The target is a DSBH (double-stranded beta-helix) domain-containing protein from Streptomyces, possibly one domain of a longer chain. The site combined a strand surface, bearing charged side chains beside small glycines, with neighbouring loops that offered acidic and nonpolar groups. The binder was a nanobody.

Target sequence: MNAMNTNTTPVNLATALASFDEVYSPRIVARMNDYDVRIAHTLGDHVWHVHEDTDEFFLVLDGRFDIALRDADGKETTVELTKGDTFVVPRGTEHKPSSTGGSILMFEPSGTASTGDRHEGEIPDHVDSTTGHALG

Starting nanobody: QVQLVESGGGLVQAGGSLRLSCAASGSVSSFKYSGWYRQAPGKQRELVAAINSRDSTGYADSVKGRFTLSRDNAKNTVYLQMNSLKPEDTAVYYCNVHADRSYWGQGTQVTVSS

The predicted pose of the binder on its target:
Amino acid sequence: MNAMNTNTTPVNLATALASFDEVYSPRIVARMNDYDVRIAHTLGDHVWHVHEDTDEFFLVLDGRFDIALRDADGKETTVELTKGDTFVVPRGTEHKPSSTGGSILMFEPSGTASTGDRHEGEIPDHVDSTTGHALG
Amino acid sequence: QVQLVESGGGLVQAGGSLRLSCAASGSVSSFKYSGWYRQAPGKQRELVAAINSRDSTGYADSVKGRFTLSRDNAKNTVYLQMNSLKPEDTAVYYCNVHADRSYWGQGTQVTVSS
Repeated sequence: MNAMNTNTTPVNLATALASFDEVYSPRIVARMNDYDVRIAHTLGDHVWHVHEDTDEFFLVLDGRFDIALRDADGKETTVELTKGDTFVVPRGTEHKPSSTGGSILMFEPSGTASTGDRHEGEIPDHVDSTTGHALG
Repeated sequence: QVQLVESGGGLVQAGGSLRLSCAASGSVSSFKYSGWYRQAPGKQRELVAAINSRDSTGYADSVKGRFTLSRDNAKNTVYLQMNSLKPEDTAVYYCNVHADRSYWGQGTQVTVSS
């Protein structure tokens, strides 16, 4: 049974986040049009990756969330986000999230892979390469 | 108020070990996240290691297998054990703790000579 498959039951994000411990392992809490609303715990480095055709929306729910970005010339900058901040990584922009700990909400097309259309190097053990999990 | 004091830095030869300590005022069990960042001269601050309230840990790829993060709730202290140190580990190391907001230590210098 997909416990979070309907939009007729409200989802409390704090309760949903408390229901799982896996980091960088997004749970789908709602679907709207062809998009997922996803939540995740963040801890440590993610992987450098890119979504060639889709933008990726972030909202920081708690803690700290840093996004390293590469511009067209390969120069790196870092956007530092804390609770309540939003940010959109534009399509085609290589990025690597990192966090000392926290939680985020993401909004992106259903089926988007957490490690991108392509990525650099090995996927870290603490990063779940997935297109999203049902909330359990 | 949370006050963070780092210690344990210093000069060490490559291949050596150091243990950094970060003593926090207030209960560590009330903190959600703890960890260490480092910043070398002319470089951006980077995450080294982090631990959450459920003892899940995350490490930067460059230190994985060499550094171990731990905490002692009774002493309100977070530790970073650094083994097999390399010259590229030379940096100021900052303790970071998050509860209602982020708190930062003043930093401790680690210098690894070749």

Residues are numbered sequentially along each chain, not by an antibody scheme. Structures and effects on binding were all computed, from a model's judgement of each predicted interface, and none was measured.

At the start, the binder's CDR1 and CDR3 loops met the target around D62 and G63, while CDR2 lay against target D21 and L43. The framework contributed too, reaching target R64, E80 and T100. Each step made one edit to the reference, the best design up to that point.

## Step 1: position 58

The first edit was G to A at position 58 in CDR2, where glycine only grazed target L43 and G44. The variant was predicted to bind better and became the reference. A58 packed against target L43 and H126, so its methyl group probably filled a small space that glycine had left empty.

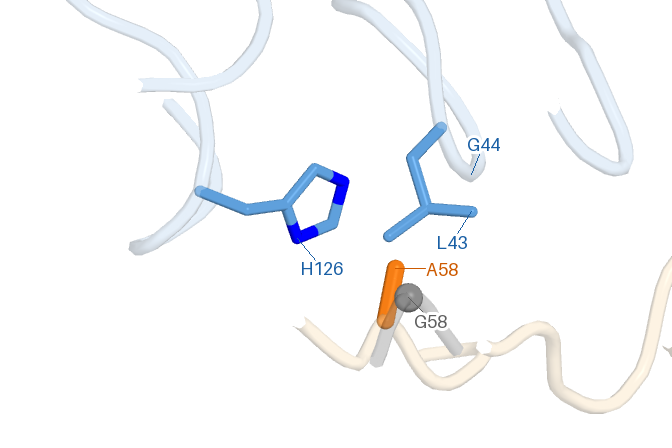
G to A at position 58 near target L43, G44 and H126, with the old side chain gray, the new one orange and target residues blue. These views use one predicted model apiece and draw its polar contacts as dashes; the text follows the consensus of the predictions, so the two can differ.

## Step 2: position 96

In CDR3, N96 touched target T100 and hydrogen-bonded to it. The edit N to W at position 96 was predicted to be strongly deleterious and was dropped. No reliable pose emerged, so the new contacts are unknown. A bulky indole may simply not fit where a compact amide did.

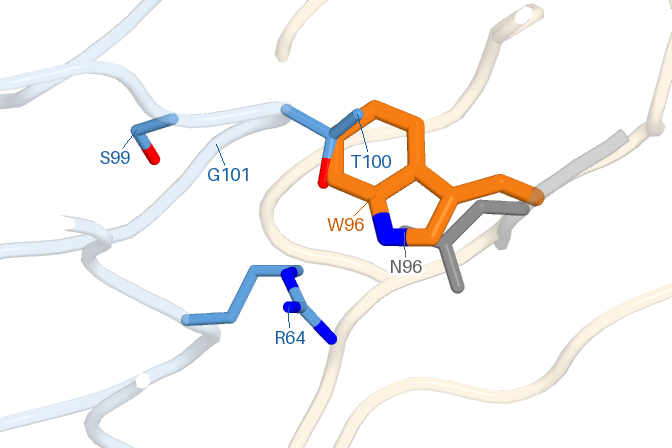
N to W at position 96, laid onto the earlier pose, with target R64, S99, T100 and G101.

## Step 3: position 33

Next came Y to H at position 33 in CDR1. The tyrosine hydrogen-bonded to target D62 and lay against G63, G101 and G102. The edit was predicted to be neutral, and tyrosine stayed. H33 kept the hydrogen bond and the packing on G101 and G102, though the G63 contact disappeared, as did binder R54's packing on target D21. A smaller polar ring apparently did the essential job.

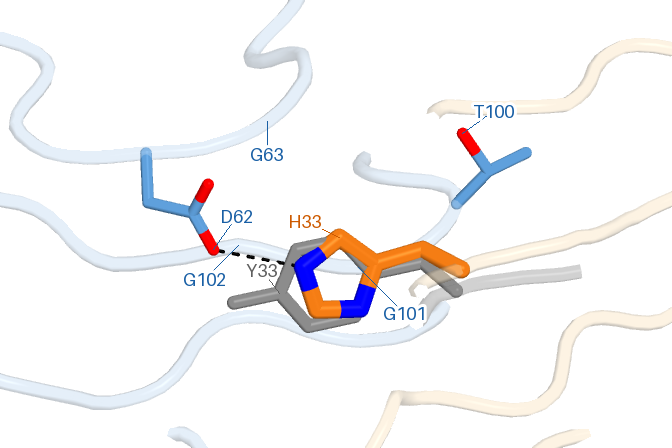
Y to H at position 33, with target D62, G63, T100, G101 and G102.

## Step 4: position 56

S56 in CDR2 made only glancing contact with target D21, V23 and L43. The edit S to K at position 56 gave a predicted gain and was carried forward. K56 packed on D21 and V23. Its long carbon chain probably supplied the missing reach, and its positive charge may have suited the acidic surroundings, although no salt bridge appeared.

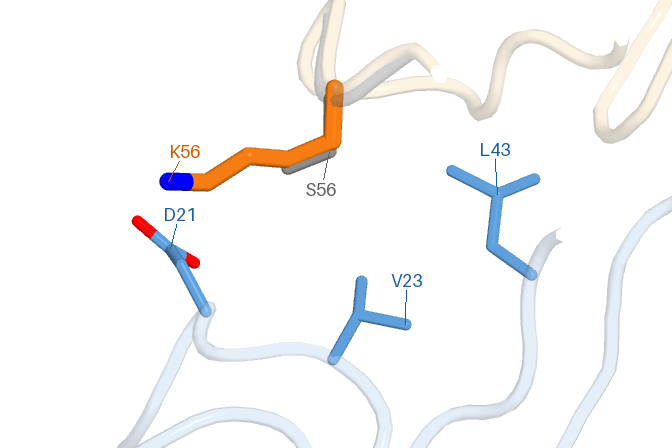
S to K at position 56, with target D21, V23 and L43.

## Step 5: position 56

That lysine, resting on target D21 and V23, was then replaced: K to E at position 56. This was expected to reduce affinity sharply, so lysine remained. E56 lay instead on target G44 and hydrogen-bonded to the backbone of D45, close to that residue's negative charge. Binder A50 lost its packing on target L43, binder A58 its packing on H126, and binder R54 its hydrogen bond to the F20 backbone. Repulsion between like charges plausibly unsettled CDR2.

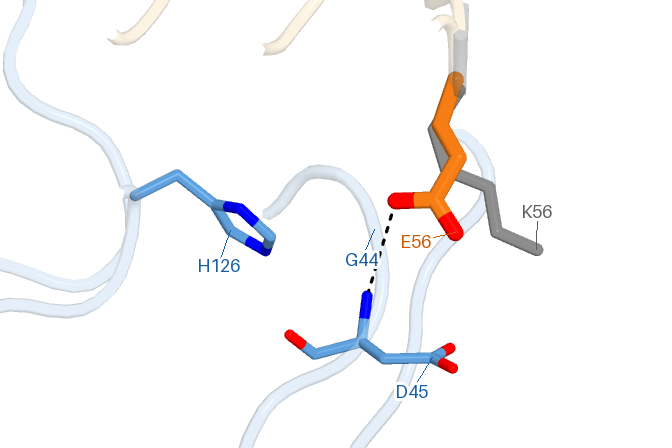
K to E at position 56, with the old binder laid onto the new pose, beside target G44, D45 and H126.

## Step 6: position 102

The edit S to K at position 102 replaced a CDR3 serine that just brushed target R64. A large loss was predicted, and the reference stood. The variant could not be placed with confidence, but a positive charge beside the arginine is a likely cause.

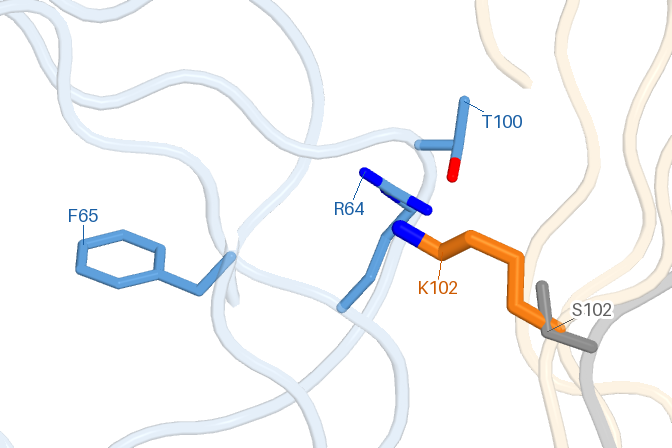
S to K at position 102, laid onto the earlier pose, with target R64, F65 and T100.

## Step 7: position 58

Binder A58 packed on target L43 and H126. With A to T at position 58, the design was predicted to bind worse, and alanine was kept. T58 held those contacts and added target G44, while binder K56 traded its packing on target D21 for L43. The branched side chain may have crowded a tight space: touching more of the target need not mean fitting it better.

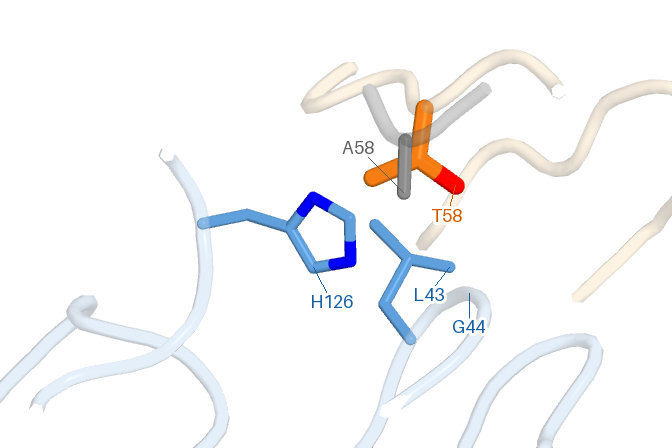
A to T at position 58, with target L43, G44 and H126.

## Step 8: position 96

N to K at position 96 again replaced the asparagine hydrogen-bonded to target T100. The edit was predicted to be very harmful and was discarded. K96 still hydrogen-bonded to T100, but now packed on target R64, and binder R54 lost its bond to the target F20 backbone. Like tryptophan, lysine was probably too large, and it also brought positive charge toward the arginine.

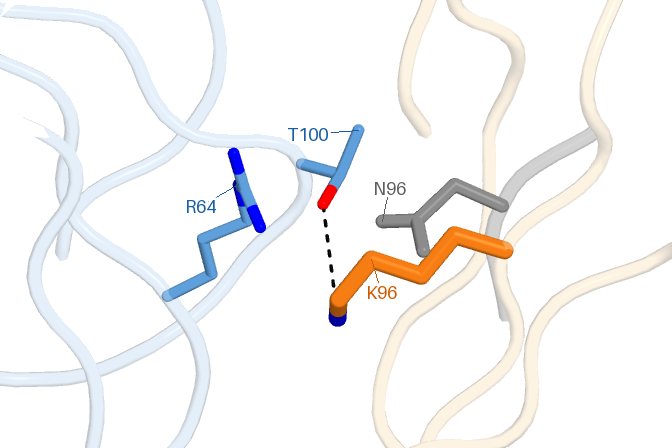
N to K at position 96, with target R64 and T100.

## Step 9: position 102

Binder S102, still in slight contact with target R64, underwent the edit S to E at position 102. The variant was expected to have enhanced affinity and became the reference. E102 formed a salt bridge with R64. Binder H98 also gained packing on R64, and binder L47 on target T100. Set beside the lysine result, this suggests that complementing the arginine's charge mattered.

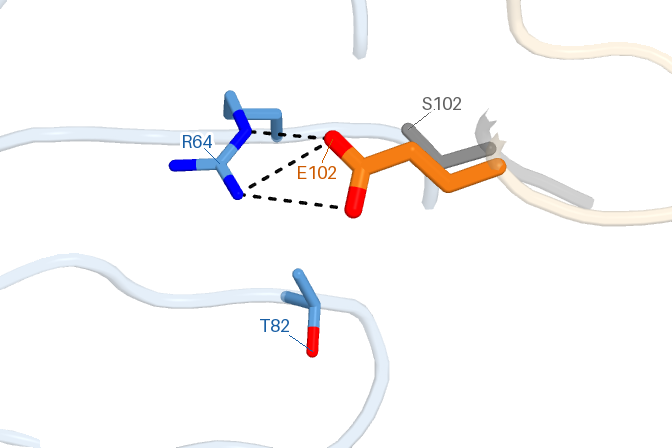
S to E at position 102, with target R64 and T82.

## Step 10: position 102

E to D at position 102 shortened the side chain that paired with target R64. The result was a predicted loss, so glutamate stayed. D102 kept the salt bridge, but the packing gained by binder H98 and L47 vanished. Glutamate's extra methylene presumably let the charges meet while the neighbouring residues stayed seated.

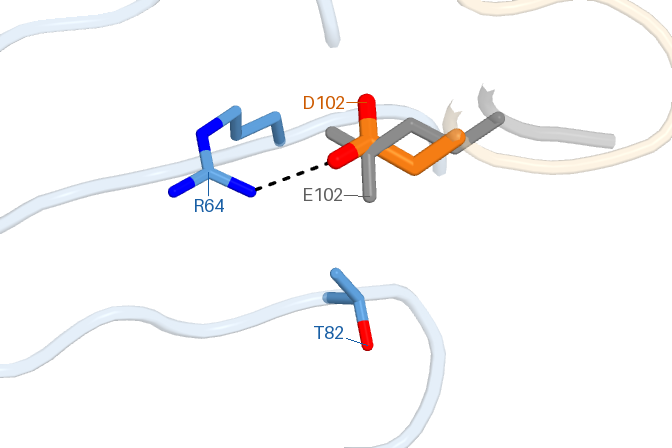
E to D at position 102, with target R64 and T82.

## Step 11: position 57

T57 in CDR2 scarcely touched target L43. The edit T to I at position 57 was predicted to be harmless but brought no gain, and was not adopted. I57 was equally peripheral, so the added nonpolar surface seemingly had little to pack against.

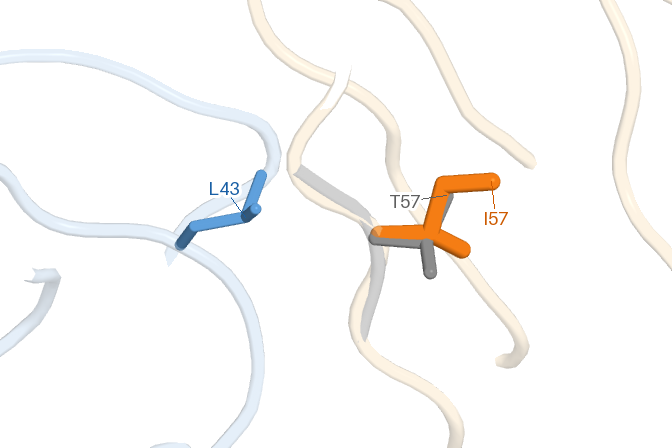
T to I at position 57, with target L43.

## Step 12: position 58

A to W at position 58 put a large ring in place of the methyl group lying on target L43 and H126. The design was predicted to bind far worse and was set aside. W58 packed on target V23 and L43, and the pose shifted. Binder Y33 lost its contacts with target D62 and G63, hydrogen bond included, and it and binder L47 now touched L43. Binder D61 came near the like-charged target D125. The ring probably could be accommodated only by displacing the nanobody.

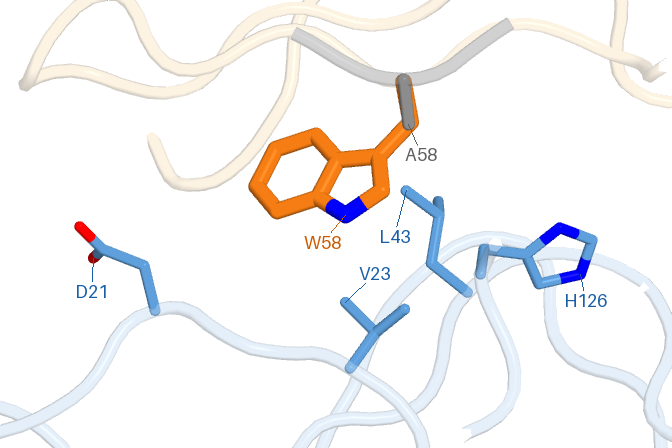
A to W at position 58, with the old binder laid onto the new pose, beside target D21, V23, L43 and H126.

## Step 13: position 57

T to S at position 57 removed a methyl group from the threonine that skimmed target L43. Predicted binding was essentially unchanged, and the reference kept threonine. S57 skimmed L43 too, suggesting that the methyl contributed little.

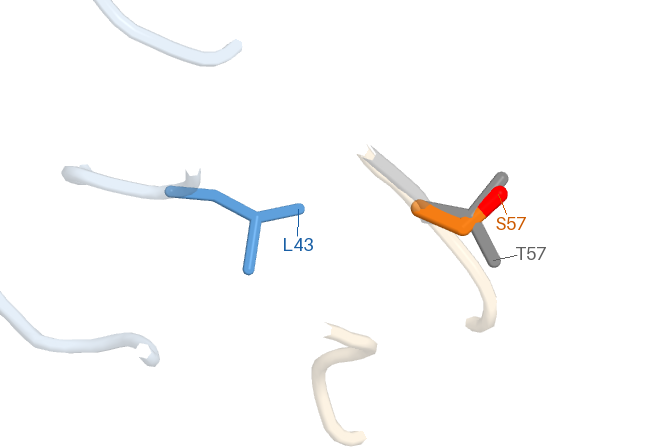
T to S at position 57, with target L43.

## Step 14: position 33

Binder Y33 hydrogen-bonded to target D62 and packed on D62, G63, G101 and G102. The edit Y to L at position 33 produced a large predicted loss and was rejected. L33 retained only G101, and binder L47 lost target T100. Unlike tyrosine or histidine, leucine has neither a side-chain hydrogen-bonding group nor a flat ring to lay over glycines. Either lack could explain the result.

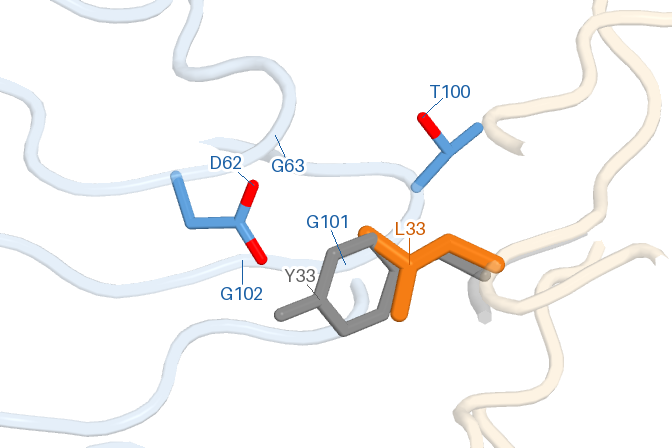
Y to L at position 33, with target D62, G63, T100, G101 and G102.

## Step 15: position 51

In CDR2, I51 made marginal contact with target L43 and T100. The edit I to L at position 51 was predicted to be neutral, leaving the reference as it was. L51 made the same marginal contacts, so the target probably sensed little of the altered branching.

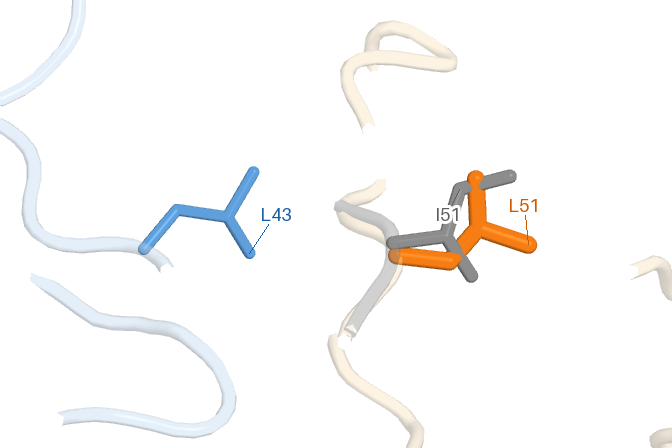
I to L at position 51, with target L43 and T100.

## Step 16: position 98

The edit H to R at position 98 replaced a CDR3 ring that rested on target G63 and R64. It was expected to reduce affinity, and histidine was retained. R98 only brushed target G63 and T82, while binder L47 lost its packing on target T100. The long, positive side chain was probably a poor neighbour for R64.

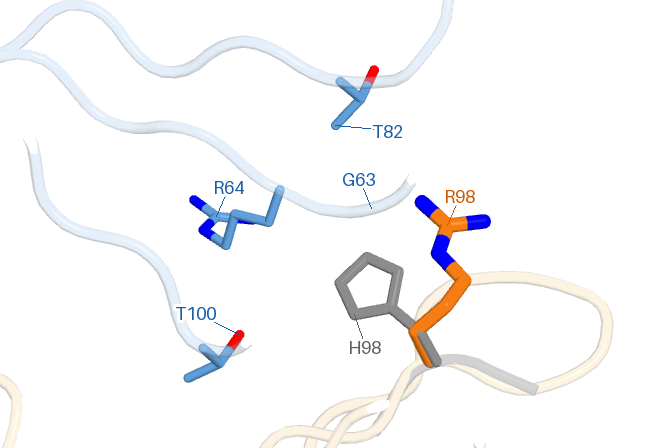
H to R at position 98, with target G63, R64, T82 and T100.

## Step 17: position 57

T to H at position 57 introduced a ring where threonine lightly touched target L43. No appreciable change was predicted, so threonine remained. H57 engaged L43 no more closely, consistent with a position at the edge of the interface.

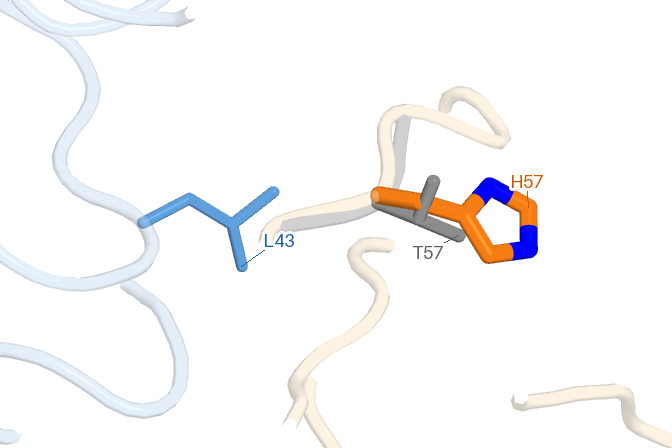
T to H at position 57, with target L43.

## What the predictions favored

The best design carried G to A at position 58, S to K at position 56 and S to E at position 102. It was predicted to bind far better than the start, with a confidently modelled interface.

Final nanobody: QVQLVESGGGLVQAGGSLRLSCAASGSVSSFKYSGWYRQAPGKQRELVAAINSRDKTAYADSVKGRFTLSRDNAKNTVYLQMNSLKPEDTAVYYCNVHADREYWGQGTQVTVSS

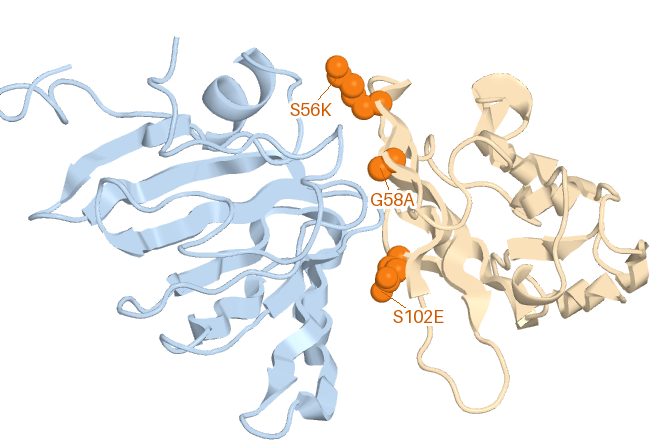
The final complex, with the target pale blue, the binder pale orange and side chains that differ from the start as orange spheres.

Around target R64 and T100, the predictions favored an acid at binder position 102, with glutamate ahead of aspartate, alongside a compact N96 and the ring of H98. Positive side chains were disfavored at all three positions, as was bulk at 96. Over target D62 and its neighbouring glycines, binder position 33 did best with a ring capable of hydrogen bonding, either tyrosine or histidine.

In CDR2 the charge preference reversed, with lysine favored and glutamate strongly disfavored at position 56, near target D21 and V23. Position 58, against target L43 and H126, suited a methyl group and neither of the larger side chains tried. Positions 51 and 57 tolerated their edits without gain. The final model also held salt bridges from binder K32, R45, R54 and K64 to target D62, E80, D21 and D125 respectively, though these were never tested by an edit.

Overall, the predictions favored matching each patch's local charge and filling small spaces modestly, while avoiding like charges and oversized side chains.